Substitutions in a nanobody designed against a Lachnospiraceae PqqD family protein

The starting design is a nanobody (VHH) that lays its CDR3 loop along a strand of a PqqD family protein from Lachnospiraceae and against a neighbouring helix. All structures and binding changes described here are computational predictions, and none has been checked by measurement.

Target sequence: MLNSTGYYKHILKCSEQMEDGRMILFDPDSGKTHVLNATAGKIYRLCTNTAPEGIALSILEEGMDVDKEVILEDVCDTIQNFVELKIIAAI

Starting design: EVQLVESGGGLVKPGGSLRLSCAASGRNLGLKAMAWFRQAPGKEREFVSAIDDDGITLYADSVKGRFTISRDNAKNSLYLQMNSLRAEDTAVYYCAAAKSGVISPDRGYYAYWGQGTLVTVSS

In silico complex, binder last:
């Protein structure tokens, strides 16, 4: 299901990005608000031009003391959730 | 693998208060998002409130100012303090959870669900 070698385009645009990296995405068609924590916000920003493996490495480099494989699984799960919520789409 | 069990529902008069609890158990409980939804008779399940693992919250407009969501990450527990209850708050309340760092009003986002607890607000 996940496109680990491909990139994504944003469907929902960020309406607010906080100083700590959290993001608010508002869907004007449904009126729904999604709140992304800092890590999910980073994945959202990078998925347009960075493969999931590169995103995981970028997260690891920020000082997480967690195995790369665990981070990669979280990145892939997050991307799939974004697709299901129609926040992003595969290119 | 993740199980959610709600408790604390019951009968309460309008203007009263109740506190709901949800206990999570199972393997690999990295639940980054937890939420309450509710379903009144004849209606679709609707979003009530959500909280992430850092304590950031989101509320439906209909409950804002009356309901307070909280969580205890050490106990893997979620709470909903419901004050100033109204007849239209009568519903089965469901605990929901997700492992990703998004809190969302979209019920399709949450992978894990409890069985629900009934709240009846009536004279």
């Amino acid at each position: 299901m996940l496109n680990s070698t491909g990139y994504y385009k944003h469907i929902l645009k960020c309406s607010e990005q906080m100083e700590d990296g959290r993001m608010i995405l508002f869907d004007p068609d449904s009126g729904k608000t999604h709140v992304l924590n800092a890590t999910a916000g980073k994945i959202y920003r990078l998925c347009t031009n960075t493969a999931p493996e590169g995103i995981a490495l970028s997260i690891l480099e920020e000082g997480m003391d967690v195995d790369k494989e665990v981070i990669l699984e979280d990145v892939c799960d997050t991307i799939q959730n974004f697709v299901e919520l129609k926040i992003i789409a595969a290119i | 693998e993740v199980q959610l069990v709600e408790s604390g529902g019951g009968l309460v008069k309008p203007g009263g208060s109740l506190r709901l609890s949800c206990a999570a158990s199972g393997r690999n409980l990295g639940l980054k998002a937890m939420a309450w939804f509710r379903q009144a008779p004849g209606k679709e399940r609707e979003f009530v409130s959500a909280i992430d693992d850092d304590g950031i919250t989101l509320y439906a407009d209909s409950v804002k100012g009356r309901f307070t969501i909280s969580r205890d990450n050490a106990k893997n527990s979620l709470y909903l303090q419901m004050n100033s209850l109204r007849a239209e708050d009568t519903a089965v309340y469901y605990c929901a959870a997700a492992k990703s760092g998004v809190i969302s009003p979209d019920r399709g986002y949450y992978a894990y669900w409890g069985q629900g607890t009934l709240v009846t607000v009536s004279s």

Residues are numbered sequentially along each chain, not by an antibody scheme. In CDR3, Gly101 and Ile103 form main-chain hydrogen bonds with target Asn37 and Val35, while Val102 rests against target Leu36 and Phe82. Binder Ser100 and Ser104 hydrogen-bond to target Asn81 and His34, and binder Pro105, Asp106 and Tyr109 between them cover target Lys32, Asn81 and Leu85. In CDR1, binder Lys32 forms a salt bridge with target Asp74. In CDR2, Asp52, Asp54 and Ile56 gather around target Arg22. Each mutant is made from, and compared with, the best design so far, called the template.

The D54L mutant is predicted to bind worse than the starting design. Binder Asp54 forms a salt bridge with target Arg22, which leucine, similar in size but uncharged, cannot do. Loss of this pairing is a likely cause, although the mutant cannot be placed reliably on the target.

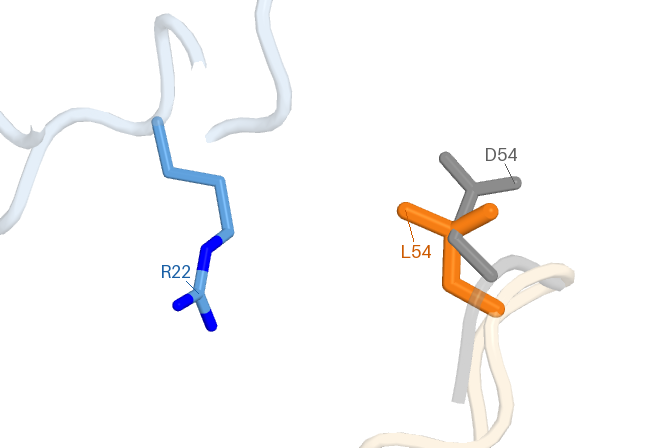
D54L beside target Arg22, with the old side chain in gray, the new one in orange and the target residue in blue. Only one of the repeated predictions is pictured each time, with dashes for its possible hydrogen bonds; the description keeps to bonds found in a majority of the models.

Together, P105Y and D106I underperform in silico. In the template, Pro105 lies against target Lys32, and Asp106 pairs with that lysine's charge while touching target Leu85. The substitutions add bulk and remove the negative charge. No dependable model of the complex results, and either change could be responsible.

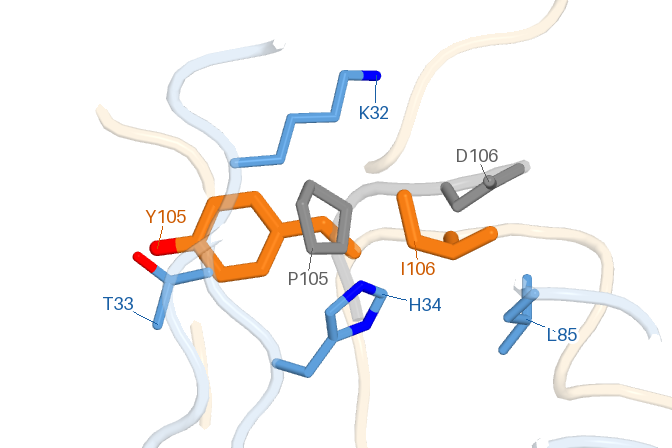
P105Y and D106I with target Lys32, Thr33, His34 and Leu85.

Combining I56V with I103R is predicted to impair binding severely. Binder Ile56 leans on target Arg22, and Ile103 meets target Val35 through both backbone and side chain. Valine merely trims the first residue, whereas arginine brings a long, charged chain to a hydrophobic contact. The latter is the more drastic chemistry, but the effects are not separated and the mutant's position is uncertain.

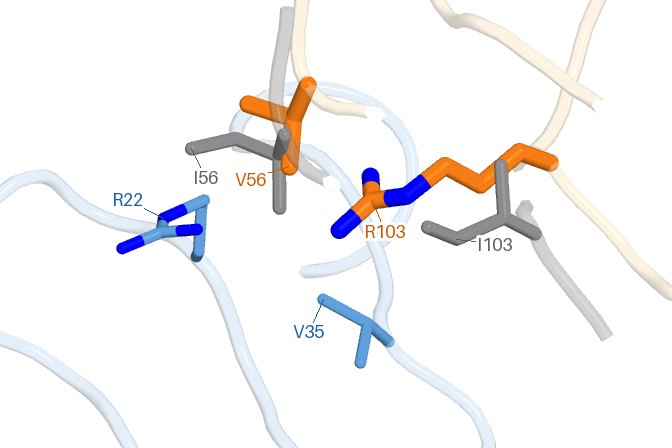
I56V and I103R with target Arg22 and Val35.

With P105W alone, predicted binding is worse. Proline restricts the CDR3 backbone and offers a compact surface to target Lys32. The large indole ring may be hard to fit beside the target strand, though the model is too uncertain to show where it goes.

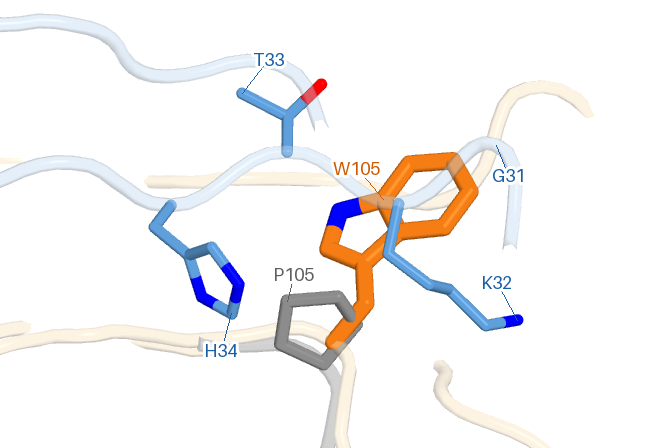
P105W beside target Gly31, Lys32, Thr33 and His34.

The D106S mutant underperforms the template in silico. Serine keeps this CDR3 position polar, but it cannot form the salt bridge with target Lys32 and has less reach toward target Leu85. Its own contacts are unresolved, yet the result suggests that a small polar group does not replace aspartate here.

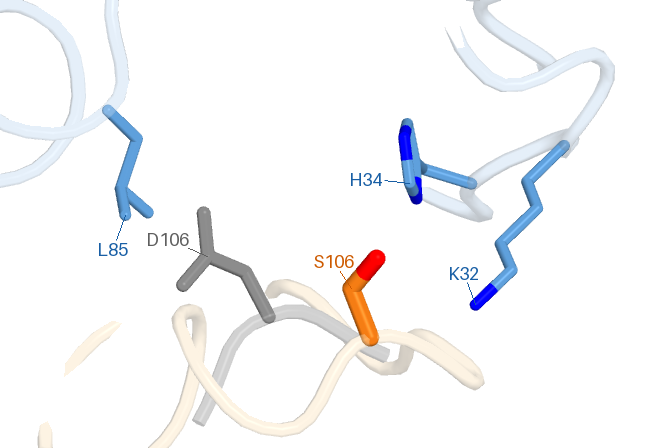
D106S with target Lys32, His34 and Leu85.

A mutant carrying D53G and S100T is predicted to bind worse. Binder Asp53 only grazes target Asn37, and threonine retains the hydroxyl group with which binder Ser100 can bond to target Asn81. The template's contacts therefore offer no clear explanation, and the mutant's cannot be assigned. Glycine might loosen CDR2, but the pair does not reveal which substitution is at fault.

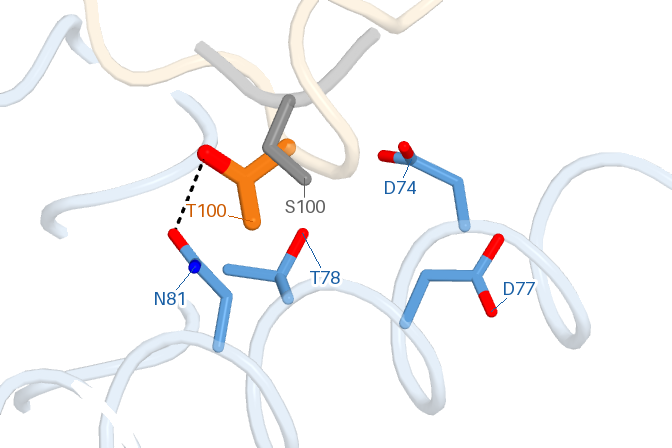
S100T with target Asp74, Asp77, Thr78 and Asn81.

P105I is predicted to impair binding. Isoleucine could in principle supply a nonpolar contact with target Lys32, as proline does, but no trustworthy bound arrangement emerges. Extra hydrophobic surface apparently does not make up for the loss of the proline ring.

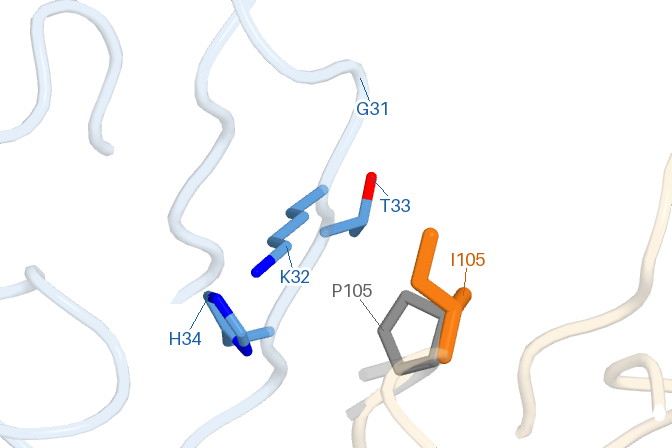
P105I beside target Gly31, Lys32, Thr33 and His34.

At the same position, P105V underperforms in silico. Valine is close in size to the proline that rests on target Lys32, so bulk alone is an unlikely explanation. Although the complex is poorly defined, one inference is that a nonpolar replacement gives up proline's backbone restraint without adding a compensating interaction.

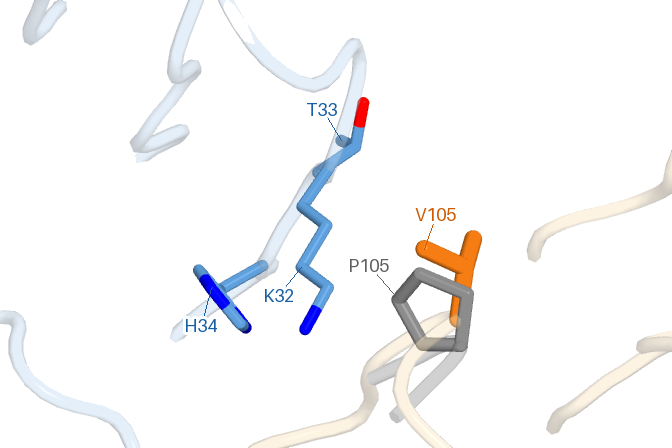
P105V with target Lys32, Thr33 and His34.

The D106L mutant is predicted to bind far worse. Leucine might suit target Leu85, one of the aspartate's two partners, but it offers no counter-charge to the other, target Lys32. Its placement is unknown. Taken with D106S, the result suggests that the template benefits from a carboxylate at this position.

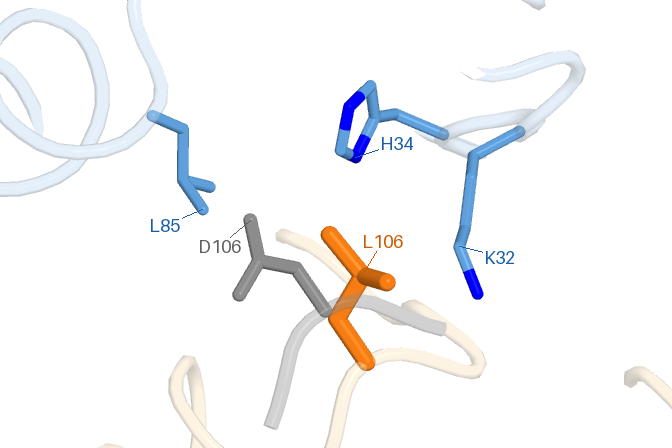
D106L with target Lys32, His34 and Leu85.

Pairing V102L with D106L gives a mutant that underperforms by a wide margin in silico. Binder Val102 sits against target Leu36 and Phe82, and leucine lengthens that side chain and moves its branch away from the backbone. The salt bridge from binder Asp106 to target Lys32 is again removed, and no reliable complex is obtained. Because D106L is very damaging by itself, little can be concluded about V102L.

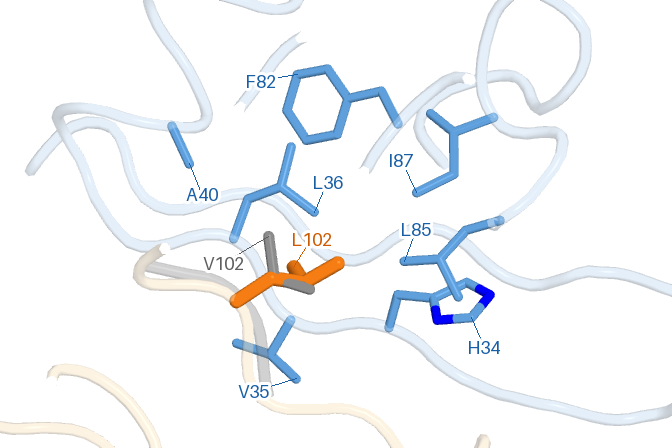
V102L, laid onto the template's pose, with target His34, Val35, Leu36, Ala40, Phe82, Leu85 and Ile87.

The V102I mutant is predicted to bind far better, and it replaces the starting design as the template. Where valine touches target Leu36 and Phe82, isoleucine touches target Phe82 and Leu85, both on the helix. Isoleucine keeps the branch at the beta carbon, which suits an extended backbone, and adds one carbon. The gain probably comes from filling the hydrophobic space between the target's strand and helix more completely.

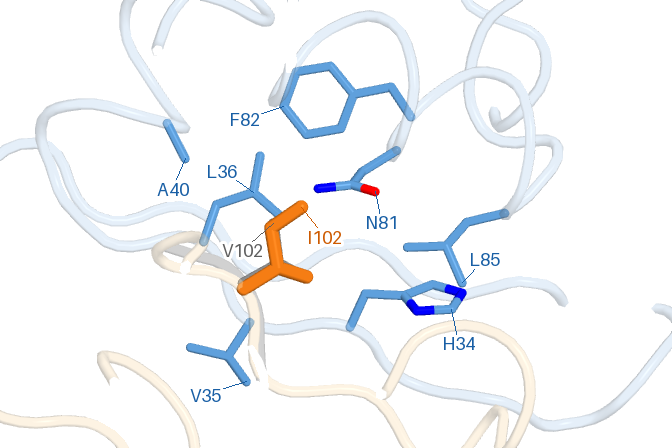
V102I with target His34, Val35, Leu36, Ala40, Asn81, Phe82 and Leu85.

On this template, G101Q and I103M together are predicted to impair binding sharply. Both original residues hold CDR3 to the target's main chain, Gly101 at target Asn37 and Ile103 at target Val35. Glycine allows a close approach that glutamine may obstruct, while methionine exchanges a branched side chain for a flexible one. The model cannot establish whether either hydrogen bond survives.

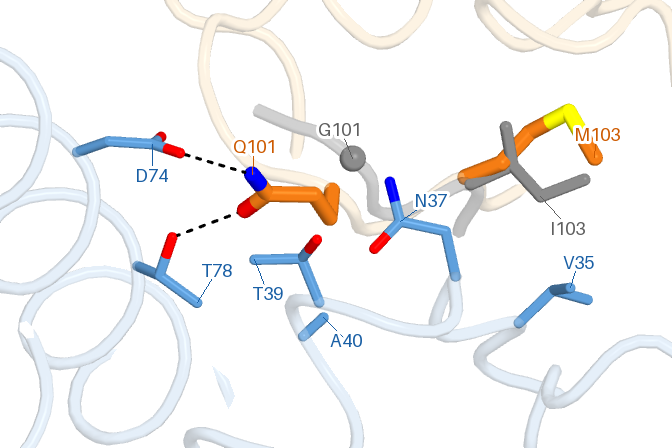
G101Q and I103M with target Val35, Asn37, Thr39, Ala40, Asp74 and Thr78.

The combination of A33S and I103M underperforms in silico. Binder position 33, in CDR1, makes no lasting contact with the target as either alanine or serine. Binder Met103 preserves both the main-chain hydrogen bond and the side-chain contact with target Val35, and Ile102 even gains a contact with target Leu36, so the contacts do not account for the decline. Methionine's flexibility or an effect of serine within the nanobody could contribute. The loss is smaller than when I103M accompanies G101Q, which hints that the glutamine carries a cost of its own.

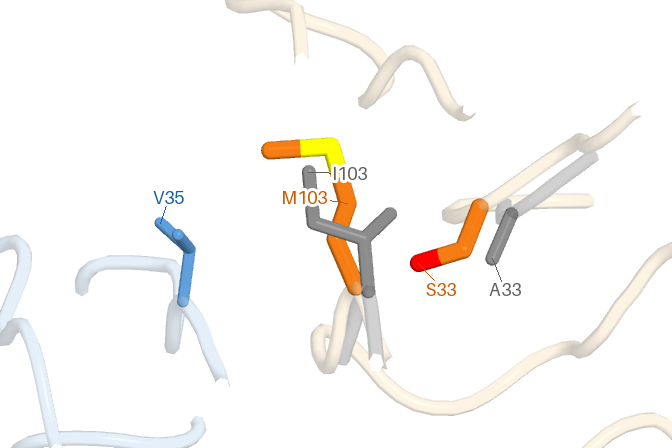
A33S and I103M with target Val35.

With D52Q and L58N, the nanobody is predicted to bind much worse. In the current template, Asp52 only brushes target Asn37, while Leu58 rests on target Thr33. The substitutions remove a negative charge from CDR2, the loop facing target Arg22, and make a nonpolar contact residue polar. Either could matter, and the modelled complex is too doubtful to distinguish them.

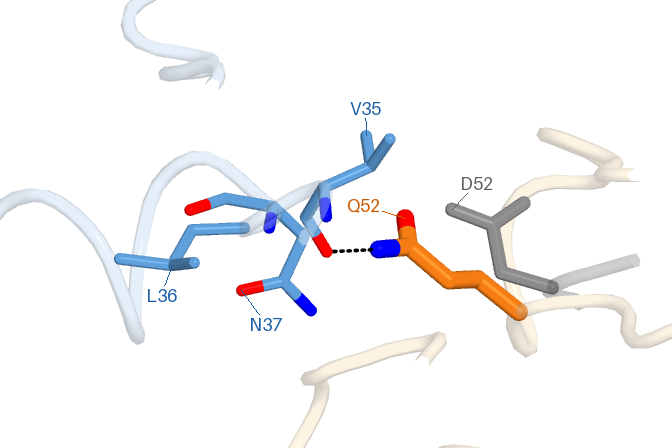
D52Q with target Val35, Leu36 and Asn37.

I103W combined with Y109F strongly underperforms the template in silico. Tryptophan is much larger than the isoleucine lying on target Val35 and may disturb the backbone pairing there. Phenylalanine keeps the ring of binder Tyr109, which lies against target Asn81 and Leu85, but lacks its hydroxyl. The new contacts are undetermined, and the loss cannot be assigned to one substitution.

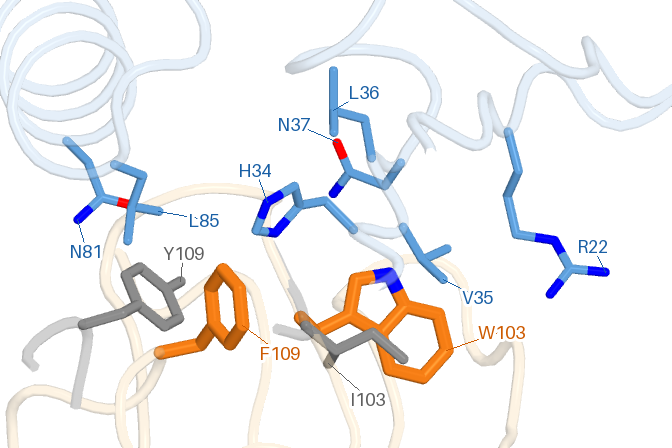
I103W and Y109F with target Arg22, His34, Val35, Leu36, Asn37, Asn81 and Leu85.

P105T is predicted to improve binding and joins V102I in the template. In place of proline's contact with target Lys32, threonine forms two hydrogen bonds to the backbone of target Thr33, one from its own main chain and one from its side chain. This extends the pairing of CDR3 along the target strand. Unlike proline, threonine has a backbone NH to donate, but so do valine, isoleucine and tryptophan, which all fare poorly. Since valine has nearly the same shape, the hydroxyl is the likely difference, with the caveat that those mutants lack V102I.

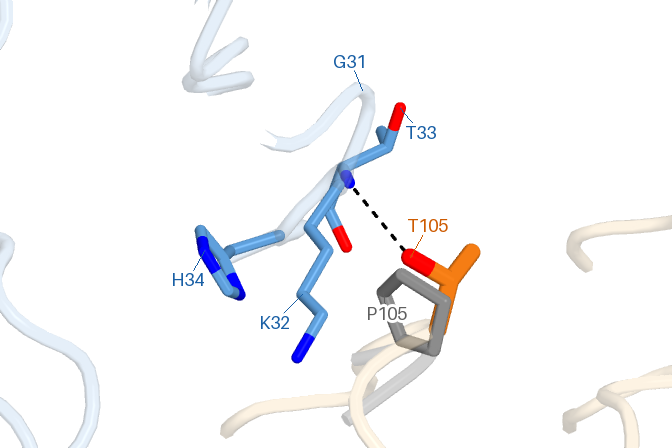
P105T beside target Gly31, Lys32, Thr33 and His34.

The mutant with I56G and S100T outperforms the template in silico, and both substitutions are carried forward. Binder Thr100 keeps the hydrogen bond to target Asn81 and, with its extra methyl group, also lies against target Asp77 and Thr78 on the helix. Binder Gly56 gives up most of the contact with target Arg22, while nearby Leu58 gains one with target Val35. Closer packing on the helix and an adjustment of CDR2 are both plausible causes. S100T also appears in the unfavorable pair with D53G, on an earlier template, so it cannot be credited alone.

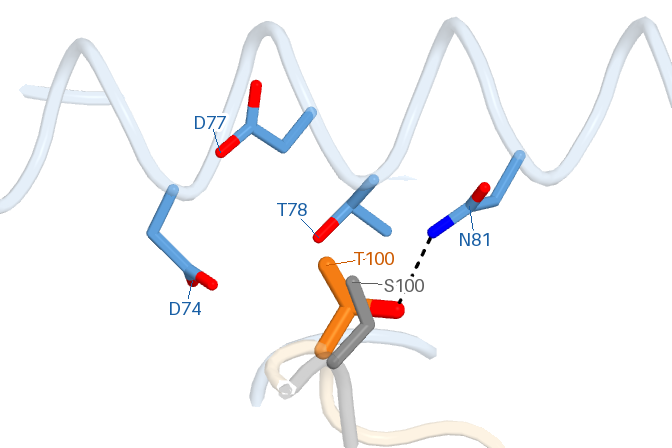
S100T with target Asp74, Asp77, Thr78 and Asn81.

Adding D53E and G56A leaves predicted binding about the same, and the template is retained. Binder Glu53 loses the aspartate's marginal contact with target Asn37, while Ala56 restores some packing against target Arg22. Both changes may be minor, or their effects may cancel.

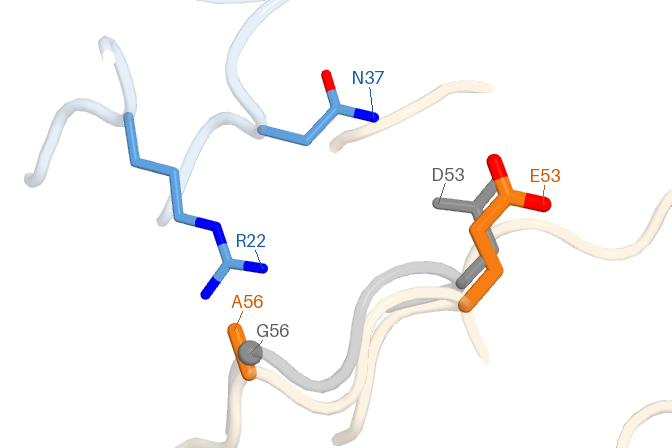
D53E and G56A with target Arg22 and Asn37.

The best design overall carries I56G, S100T, V102I and P105T. It is predicted to bind far better than the starting design, and its interface is modelled with confidence.

Final design: EVQLVESGGGLVKPGGSLRLSCAASGRNLGLKAMAWFRQAPGKEREFVSAIDDDGGTLYADSVKGRFTISRDNAKNSLYLQMNSLRAEDTAVYYCAAAKTGIISTDRGYYAYWGQGTLVTVSS

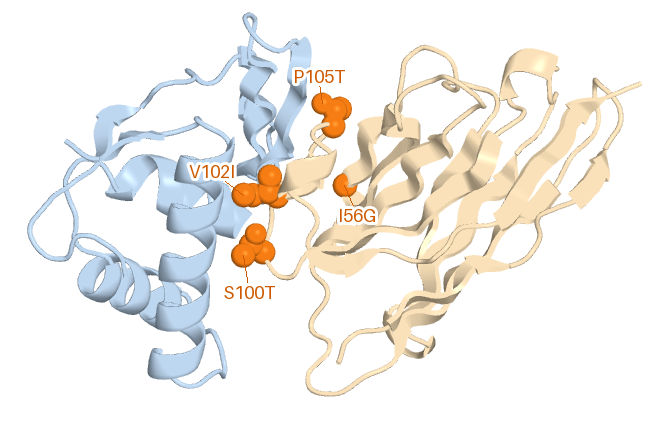
The whole final complex, with the target in pale blue, the binder in pale orange and the side chains that differ from the start as orange spheres.

Against this target, the predictions favor a CDR3 that pairs its backbone with the target's strand and adjoining loop, through binder Gly101, Ile103 and Thr105 opposite target Asn37, Val35 and Thr33. The best-supported side-chain preferences are isoleucine at binder position 102, which in the final model meets target Leu36, Phe82 and Leu85, and threonine at 105, whose hydroxyl adds a bond to the strand. Small hydroxyl-bearing residues at binder positions 100 and 104 engage target Asn81 and His34, and the aromatic binder Tyr109 covers the helix.

Around this core, the favored design keeps complementary charges, with binder Lys32 facing target Asp74 and binder Asp52 and Asp54 facing target Arg22. Aspartate is also preferred at binder position 106, although in the final model it lies against target Lys32 and Leu85 without a salt bridge. Binder Leu58 supplies a nonpolar contact with the strand, and position 56 can be small. The predictions argue against replacing binder Asp54 or Asp106 with the neutral residues tried, and against aromatic or branched nonpolar side chains at 105. On the weaker evidence of paired substitutions, they also discourage a long side chain at 101, a charged, bulky or flexible one at 103, and neutralizing position 52 while making 58 polar.